# An antibody Fv against Phytoplasma translation initiation factor IF-1

The target, IF-1: MDKSNIKDARVVGVFPNATFQLELLDNKKVIFARISGKIKVNNIRILLGDRVQVDSTKRIVYRYIDKNIDKK

The starting Fv, numbered sequentially along each chain: VH: EVQLQQSGPELVKPGASVKISCKASGYTFTDYPMHWVKQSHGKSLEWVGYTDNGGGYPGYNQKFKSKATLTLDNSSRTAYMELRSLTSEDSAVYYCVRQDVRDDSPVLHYWGQGTTLTVSS VL: DIKMTQSPSSMYASLGERVTITCKASQGIDNELSWFQQKPGKSPKTLIYRASNLIDGVPSRFSGSGSGQDYSLTISSLEYEDMGIYYCLQTDYRPFTFGAGTKLELK

This is the structural model for those sequences.
Amino acid sequence: MDKSNIKDARVVGVFPNATFQLELLDNKKVIFARISGKIKVNNIRILLGDRVQVDSTKRIVYRYIDKNIDKK
Amino acid sequence: EVQLQQSGPELVKPGASVKISCKASGYTFTDYPMHWVKQSHGKSLEWVGYTDNGGGYPGYNQKFKSKATLTLDNSSRTAYMELRSLTSEDSAVYYCVRQDVRDDSPVLHYWGQGTTLTVSS
Amino acid sequence: DIKMTQSPSSMYASLGERVTITCKASQGIDNELSWFQQKPGKSPKTLIYRASNLIDGVPSRFSGSGSGQDYSLTISSLEYEDMGIYYCLQTDYRPFTFGAGTKLELK
Repeated sequence: MDKSNIKDARVVGVFPNATFQLELLDNKKVIFARISGKIKVNNIRILLGDRVQVDSTKRIVYRYIDKNIDKK
Repeated sequence: EVQLQQSGPELVKPGASVKISCKASGYTFTDYPMHWVKQSHGKSLEWVGYTDNGGGYPGYNQKFKSKATLTLDNSSRTAYMELRSLTSEDSAVYYCVRQDVRDDSPVLHYWGQGTTLTVSS
Repeated sequence: DIKMTQSPSSMYASLGERVTITCKASQGIDNELSWFQQKPGKSPKTLIYRASNLIDGVPSRFSGSGSGQDYSLTISSLEYEDMGIYYCLQTDYRPFTFGAGTKLELK
């Protein structure tokens, strides 16, 4: 996967079946995305207002955490 | 049945603030974002912004960011738009519109009846 | 902001006539376009979402088409109750933006 196809986004809607409305940070595009297998397997919860990375297939692949949470 | 009941018409003086309400029924309020739309008499509609379906993360059209504050009260199933520092340019009909989600698309489908705001000196 | 250019701004048409209204976006919007009808004193009524999908209860004489930047609403055979103002809306990019409207009047 080309790294240039990964986009930063904010979660602006949470819907059934782990469906998320995102707003891309670079251009304000509104997309709907699902969590990736990696997010699901690692039990990472995606919440309203979270910053995330989404790939070109509209899958959330990373969740940013704030400075109050260990960034390991 | 989805219904959005907006507060009644407002006649206000320049410089005042107003808070328009939109009471929802017929669905789970926290499942769907609420949008606000301004219609100036005889002109195109303008998107003001929205509240997310949790109520914590409103998004604004930059044109309205200094004018409008969008909030929710989940216990009363009511969305609010506060407009401040009113001028005659704020005279309009304001709609709340519930976002639907269809085929991975945001769809502005369920409209309130509109609230007429008149700002006159 | 994406500019939505709607044409014509107004038109007259006869009952039974085929009517086409167009909407052009200033950039591609991936079919994230809705059409609304508004009658005097009433709220807008959503007719079509995602360029071509009819909202339940909207008469089948309404249809939408287009892709990229260019979209159309067609009324196959105009009826009296179809008079009003028609608007398009793009929802691909924030802020969401409307066309200026097309007023449809009986000839």

Every structure and binding outcome here comes from prediction, and none from measurement.

## The VL loops and the target's Lys29 region

It seems that VL Tyr93 to Asp with VL Arg94 to Lys, placed in the starting design, is unfavorable to predicted binding. In CDR-L3, Tyr93 lies against target Asn27 and Lys29, while Arg94 forms a salt bridge with target Glu23. The variant has no reliable pose. Lys keeps the charge, so the lost ring is the likelier cause. The starting design remains the incumbent, the best so far.

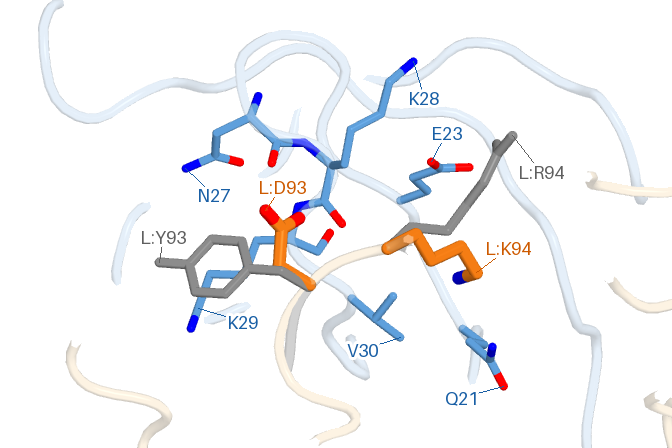
VL Tyr93 to Asp and Arg94 to Lys near target Glu23, Asn27 and Lys29, with old side chains gray, new ones orange and the target blue. Throughout, dashed lines are the polar contacts of just the one model drawn; the text counts only contacts that most of the models share.

With VH Tyr50 to Ile and VL Asp92 to Tyr, predicted binding weakens. Tyr50 only grazes target Val12, but Asp92 pairs with target Lys29 and makes a backbone hydrogen bond to target Val30. No dependable pose emerges, perhaps because a ring fits poorly at VL 92.

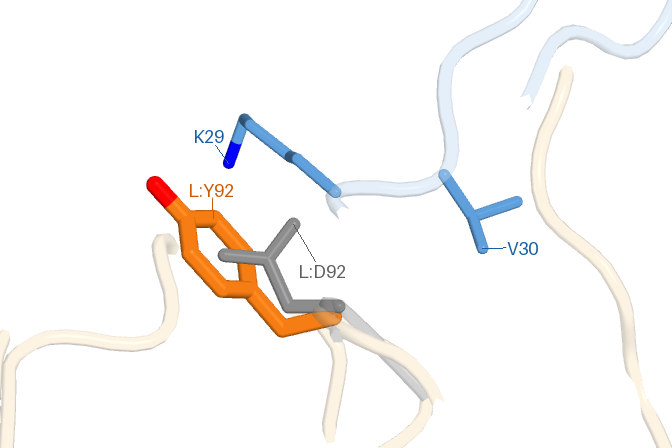
VL Asp92 to Tyr beside target Lys29 and Val30.

The computed effect of VH Tyr50 to Leu with VL Tyr93 to Thr is a decrease in binding. The pose is again uncertain. Thr may be too short to cover target Asn27 and Lys29, although the VH change could also be responsible.

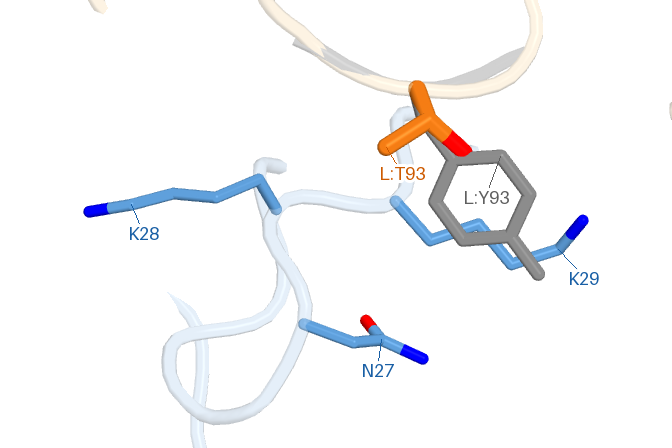
VL Tyr93 to Thr beside target Asn27, Lys28 and Lys29.

VL Glu32 to Gln appears favorable to predicted binding. This CDR-L1 change removes a negative charge, but neither residue touches the target steadily, so contacts do not explain the gain. The variant becomes the incumbent.

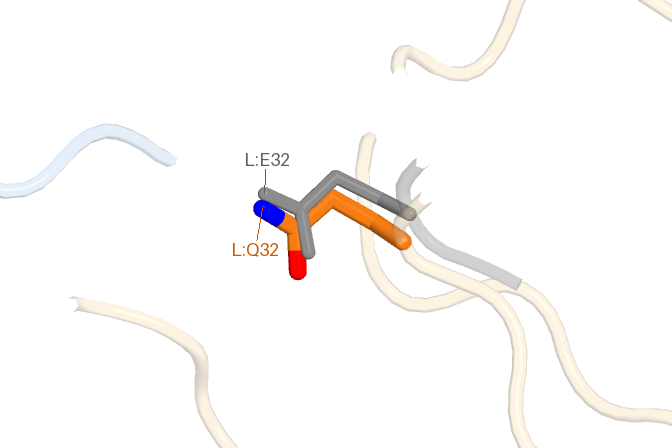
VL Glu32 to Gln, with no target residue near enough to draw.

## The target's Val12 and Phe32 patches and their surroundings

With VH Tyr50 to Phe and VH Ser105 to Tyr, predicted binding weakens sharply. In the incumbent, Tyr50 rests on target Val12 and Ser105 brushes target Phe32. The variant cannot be placed with confidence. Either the missing hydroxyl at 50 or the added bulk at 105 could be the reason.

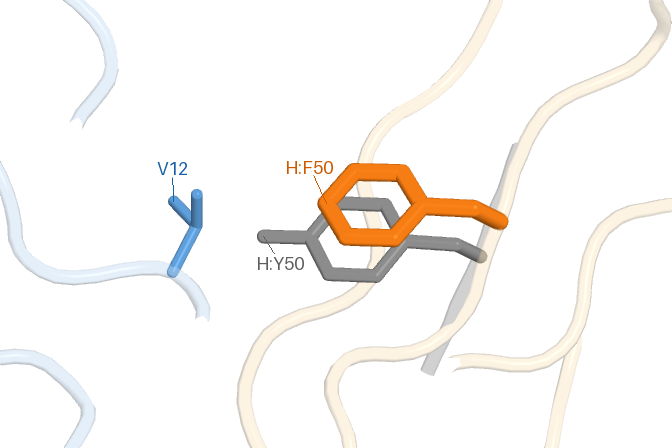
VH Tyr50 to Phe beside target Val12.

For VH Pro106 to Gly with VL Arg94 to Lys, the prediction is a large decrease in binding. Pro106 in CDR-H3 sits against target Phe32. Gly removes that nonpolar surface and may loosen the loop, which could account for the lack of a settled pose.

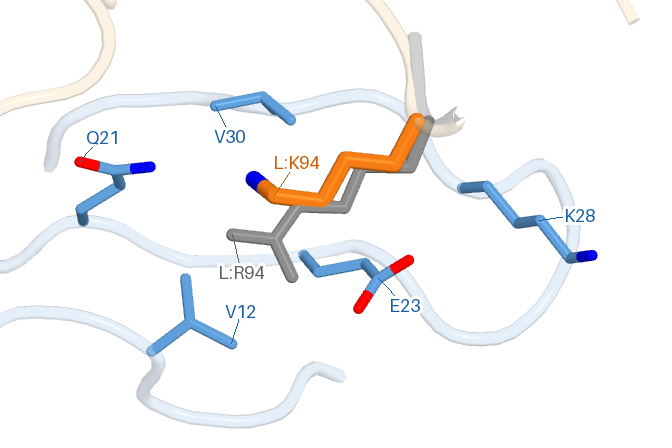
VL Arg94 to Lys near target Glu23, Lys28 and Val30.

It seems that VH Tyr50 to Ile with VL Tyr93 to Leu is strongly unfavorable to predicted binding. The rings that meet target Val12, Asn27 and Lys29 give way to branched chains, and no clear pose remains. Greasiness alone may not replace a flat aromatic face.

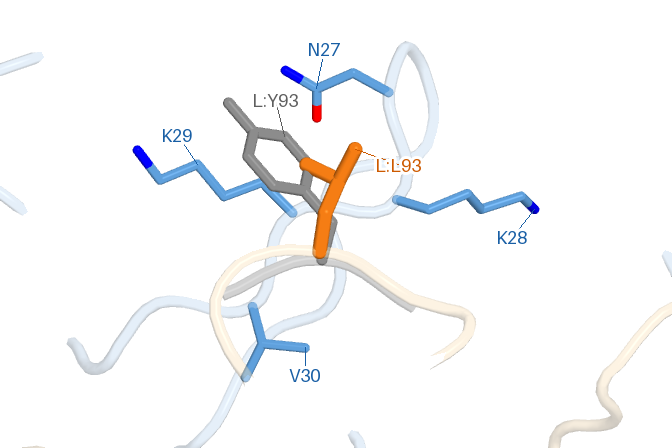
VL Tyr93 to Leu near target Asn27 and Lys29.

With VH Pro106 to Gln and VL Tyr93 to Leu, modelled binding falls steeply. Gln brings a polar amide to the position facing target Phe32, while Leu again removes the ring beside target Lys29. The pose is unreliable, and either change could be the cause.

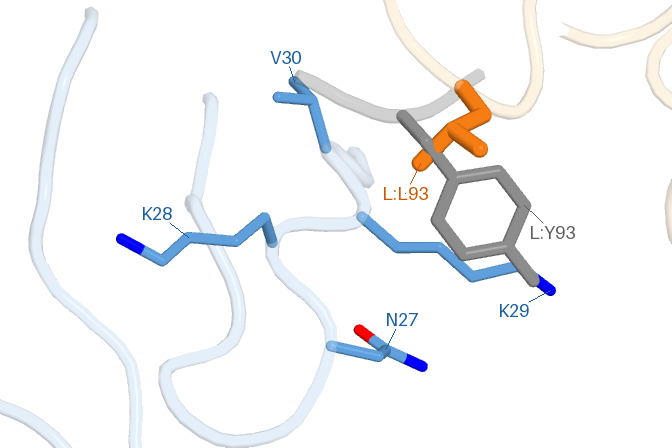
VL Tyr93 to Leu among target Asn27, Lys28, Lys29 and Val30.

The expected result of VH Tyr50 to Leu with VL Asp92 to Phe is a large drop in binding. No trustworthy pose is found. Phe may crowd the backbone bond to target Val30, though the incumbent's Tyr50 against target Val12 is replaced too.

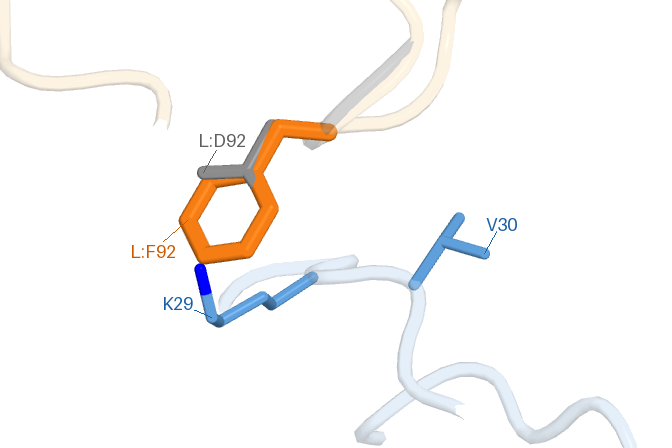
VL Asp92 to Phe beside target Lys29 and Val30.

VH Gly54 to Trp with VH Asp104 to Tyr looks highly unfavorable to predicted binding. Gly54 just reaches target Leu48, whereas Asp104 lies on target Phe32 and pairs with target Arg34. Added bulk or the missing charge may explain why the pose becomes uncertain.

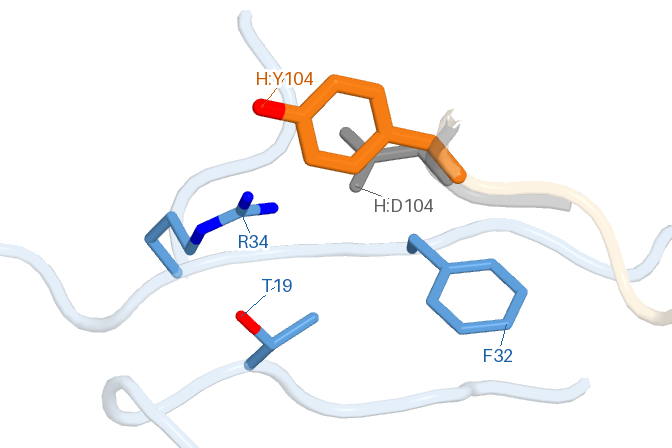
VH Asp104 to Tyr near target Thr19, Phe32 and Arg34.

With VH Asn53 to Val and VH Pro106 to Val, predicted binding improves. Position 53 trades a hydrogen bond to the backbone of target Val14 for light contact with target Leu48, and VH Tyr57 shifts from Leu48 to target Arg10. Val106 still meets target Phe32, suggesting that a compact nonpolar group suits this ring better than Gly or Gln. Both changes enter the incumbent, their contributions unseparated.

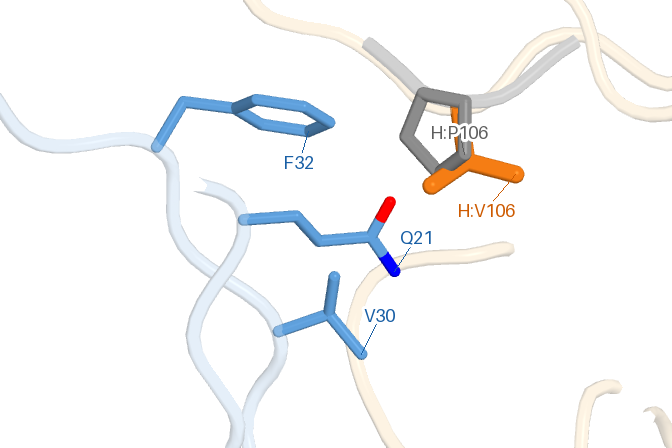
VH Pro106 to Val near target Gln21, Val30 and Phe32.

## CDR-L3 and the charged contacts

The computed outcome for VL Asp92 to Tyr with VL Phe96 to Leu is a large decrease in binding. Both original residues engage target Val30, Asp92 through its backbone and Phe96 through its ring. Disturbing them together may be why no convincing pose results.

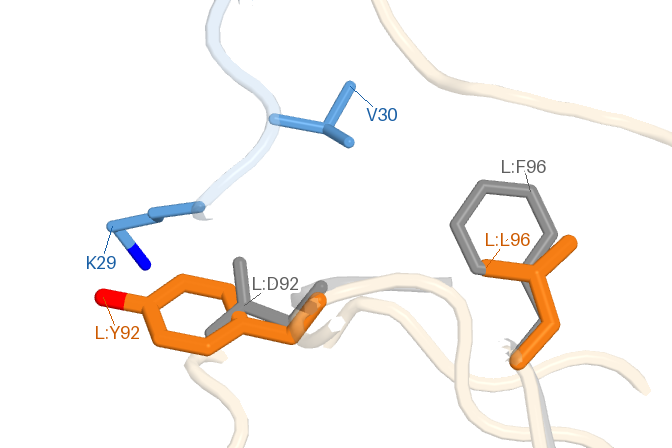
VL Asp92 to Tyr and Phe96 to Leu near target Lys29 and Val30.

It seems that VL Asp92 to Asn with VL Arg94 to Lys is favorable to predicted binding. Asn92 gives up the salt bridge to target Lys29 but lies against it and keeps the backbone bond to target Val30. Lys94 loses contact with Val30 while retaining the salt bridge to target Glu23 and the backbone bond to target Lys28. Size thus seems to matter more than charge at 92, and the earlier losses with Lys94 probably reflect its partners. Both changes are carried forward.

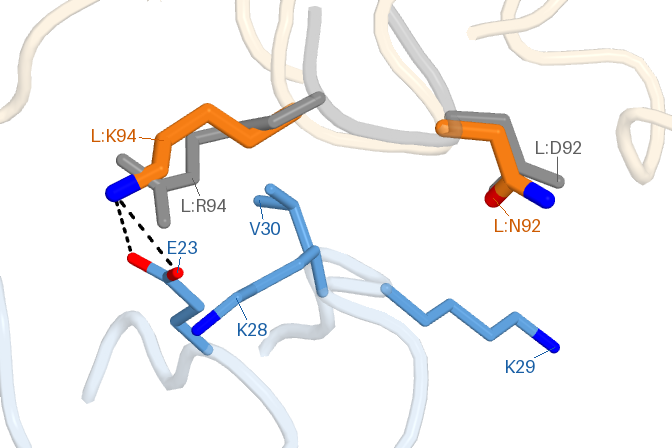
VL Asp92 to Asn and Arg94 to Lys with target Glu23, Lys28, Lys29 and Val30.

With VH Asp52 to Tyr and VL Asp30 to Ser, predicted binding holds steady. Tyr52 keeps the contact with target Leu48 and adds target Val12, while Ser30 cannot make the salt bridge to target Lys29. Gain and loss may cancel, and the incumbent stays.

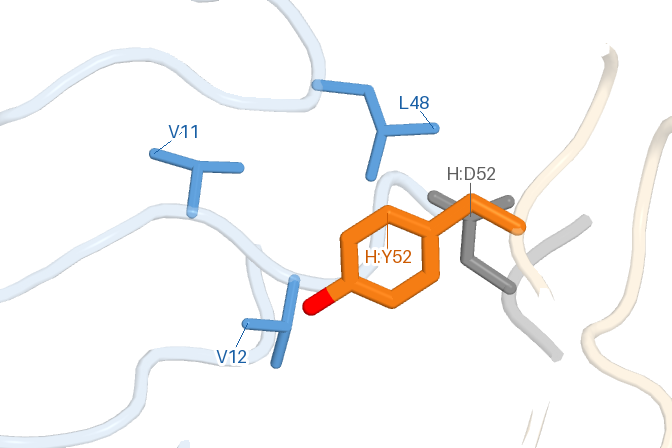
VH Asp52 to Tyr near target Val12 and Leu48.

The prediction for VH Asp103 to Leu with VL Asp30 to Glu is a decrease in binding. Glu30 preserves the bridge to target Lys29. Leu103 reaches target Phe15 and Thr19, where Asp made no steady contact, but VH Val101 and Asp104 leave target Phe32, and Asp104 loses target Arg34. The new packing apparently costs more than it brings.

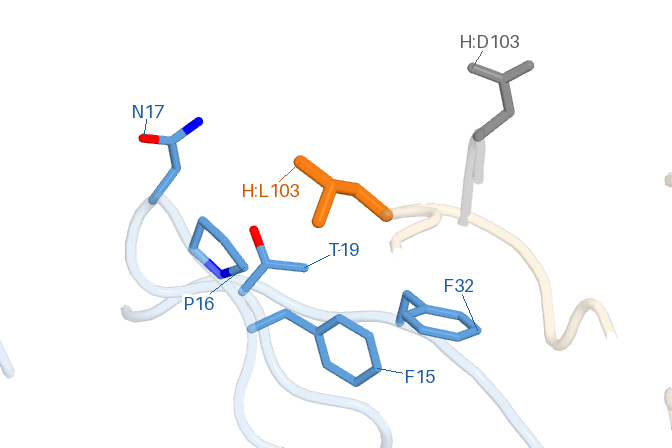
VH Asp103 to Leu near target Phe15, Thr19 and Phe32.

## The VH loops at the target's Leu48 and Phe32

VH Tyr57 to Asn with VL Asn92 to Trp appears strongly unfavorable to predicted binding. In this incumbent, Tyr57 covers target Leu48 and Gly49. The variant removes that ring, puts another aromatic at VL 92 beside target Lys29, and yields no credible pose. Either change may contribute.

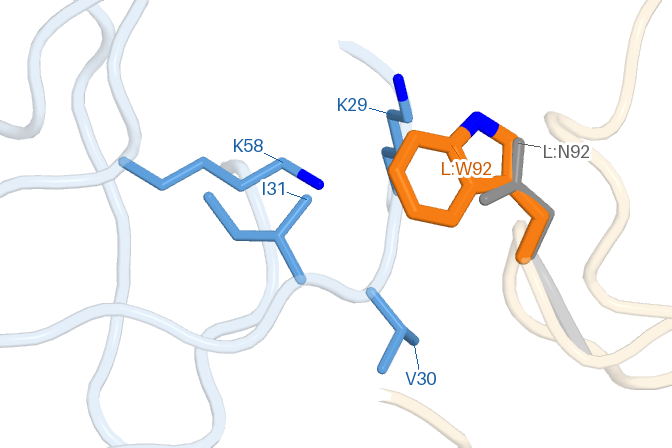
VL Asn92 to Trp near target Lys29, Val30 and Ile31.

With VH Asp52 to Asn and VH Gly55 to Ala, predicted binding improves. Asn52 stays against target Leu48 and gains a hydrogen bond to the backbone of target Val12, plausibly because an amide can donate where a carboxylate cannot. Ala55 adds a methyl against Leu48, where Gly had no steady contact, and VH Tyr32 now meets target Phe15. The pair joins the incumbent.

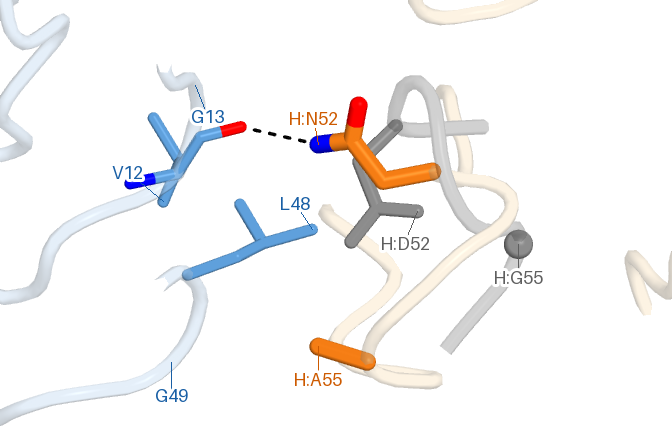
VH Asp52 to Asn and Gly55 to Ala near target Val12 and Leu48.

The computed effect of VH Ser105 to Asp is a large decrease in binding, and the incumbent stands. Ser only skims target Phe32, yet this change alone leaves no reliable pose. Together with the earlier Tyr variant, this suggests little tolerance for anything larger, and a charge beside VH Asp104 may add strain.

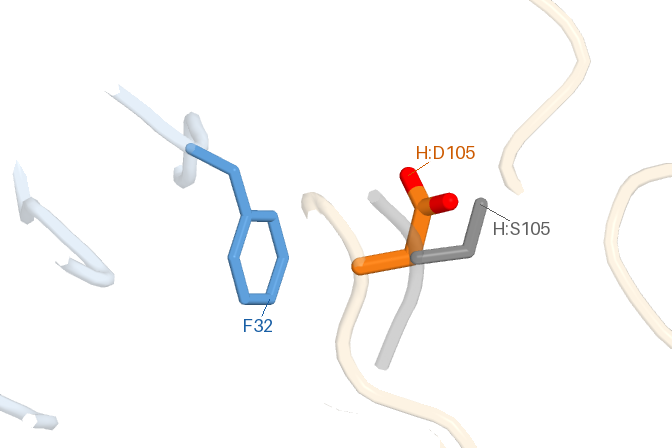
VH Ser105 to Asp beside target Phe32.

## What the target asks of a binder

The best design carries VH Asn52, Val53, Ala55 and Val106, with VL Gln32, Asn92 and Lys94. It has a confidently modelled interface and is predicted to bind far better than the start.

Its sequence: VH: EVQLQQSGPELVKPGASVKISCKASGYTFTDYPMHWVKQSHGKSLEWVGYTNVGAGYPGYNQKFKSKATLTLDNSSRTAYMELRSLTSEDSAVYYCVRQDVRDDSVVLHYWGQGTTLTVSS VL: DIKMTQSPSSMYASLGERVTITCKASQGIDNQLSWFQQKPGKSPKTLIYRASNLIDGVPSRFSGSGSGQDYSLTISSLEYEDMGIYYCLQTNYKPFTFGAGTKLELK

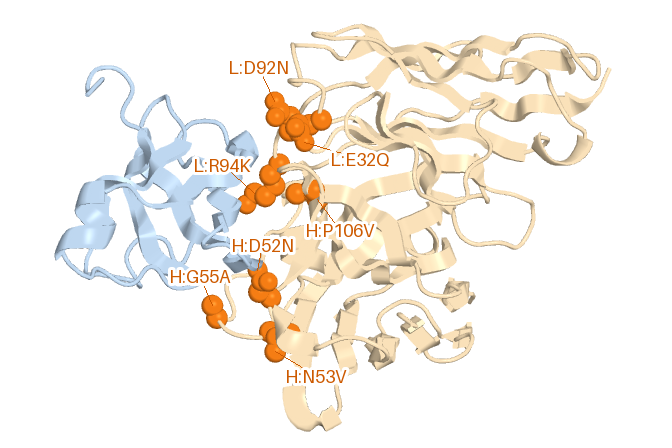
The final complex, target pale blue and binder pale orange, with side chains that differ from the start as orange spheres.

The predictions favor nonpolar cover for the target's exposed rings: VH Tyr32, Pro33 and Val101 on Phe15, and VH Val101 and a compact Val106 on Phe32. Nearby, VH Gln99 hydrogen-bonds to target Gln21 and VH Asp104 pairs with target Arg34. Around target Val12, Leu48 and Gly49, they favor an amide at VH 52, a methyl at VH 55 and the ring of VH Tyr57.

In VL, they favor a small polar residue at 92 and a positive one at 94, whose backbones bond to target Val30 and Lys28 while Lys94 pairs with target Glu23. An acid at VL 30 and Tyr93 attend target Lys29, and VL Phe96 covers Val30. Neutral Gln is preferred to Glu at VL 32.

The predictions argue against aromatics at VL 92, Gly or Gln at VH 106, replacing VH Tyr50 or VL Tyr93, and new packing that pulls CDR-H3 away from target Phe32 and Arg34. These warnings rest on paired changes, and only the one against Asp at VH 105 comes from a change made alone.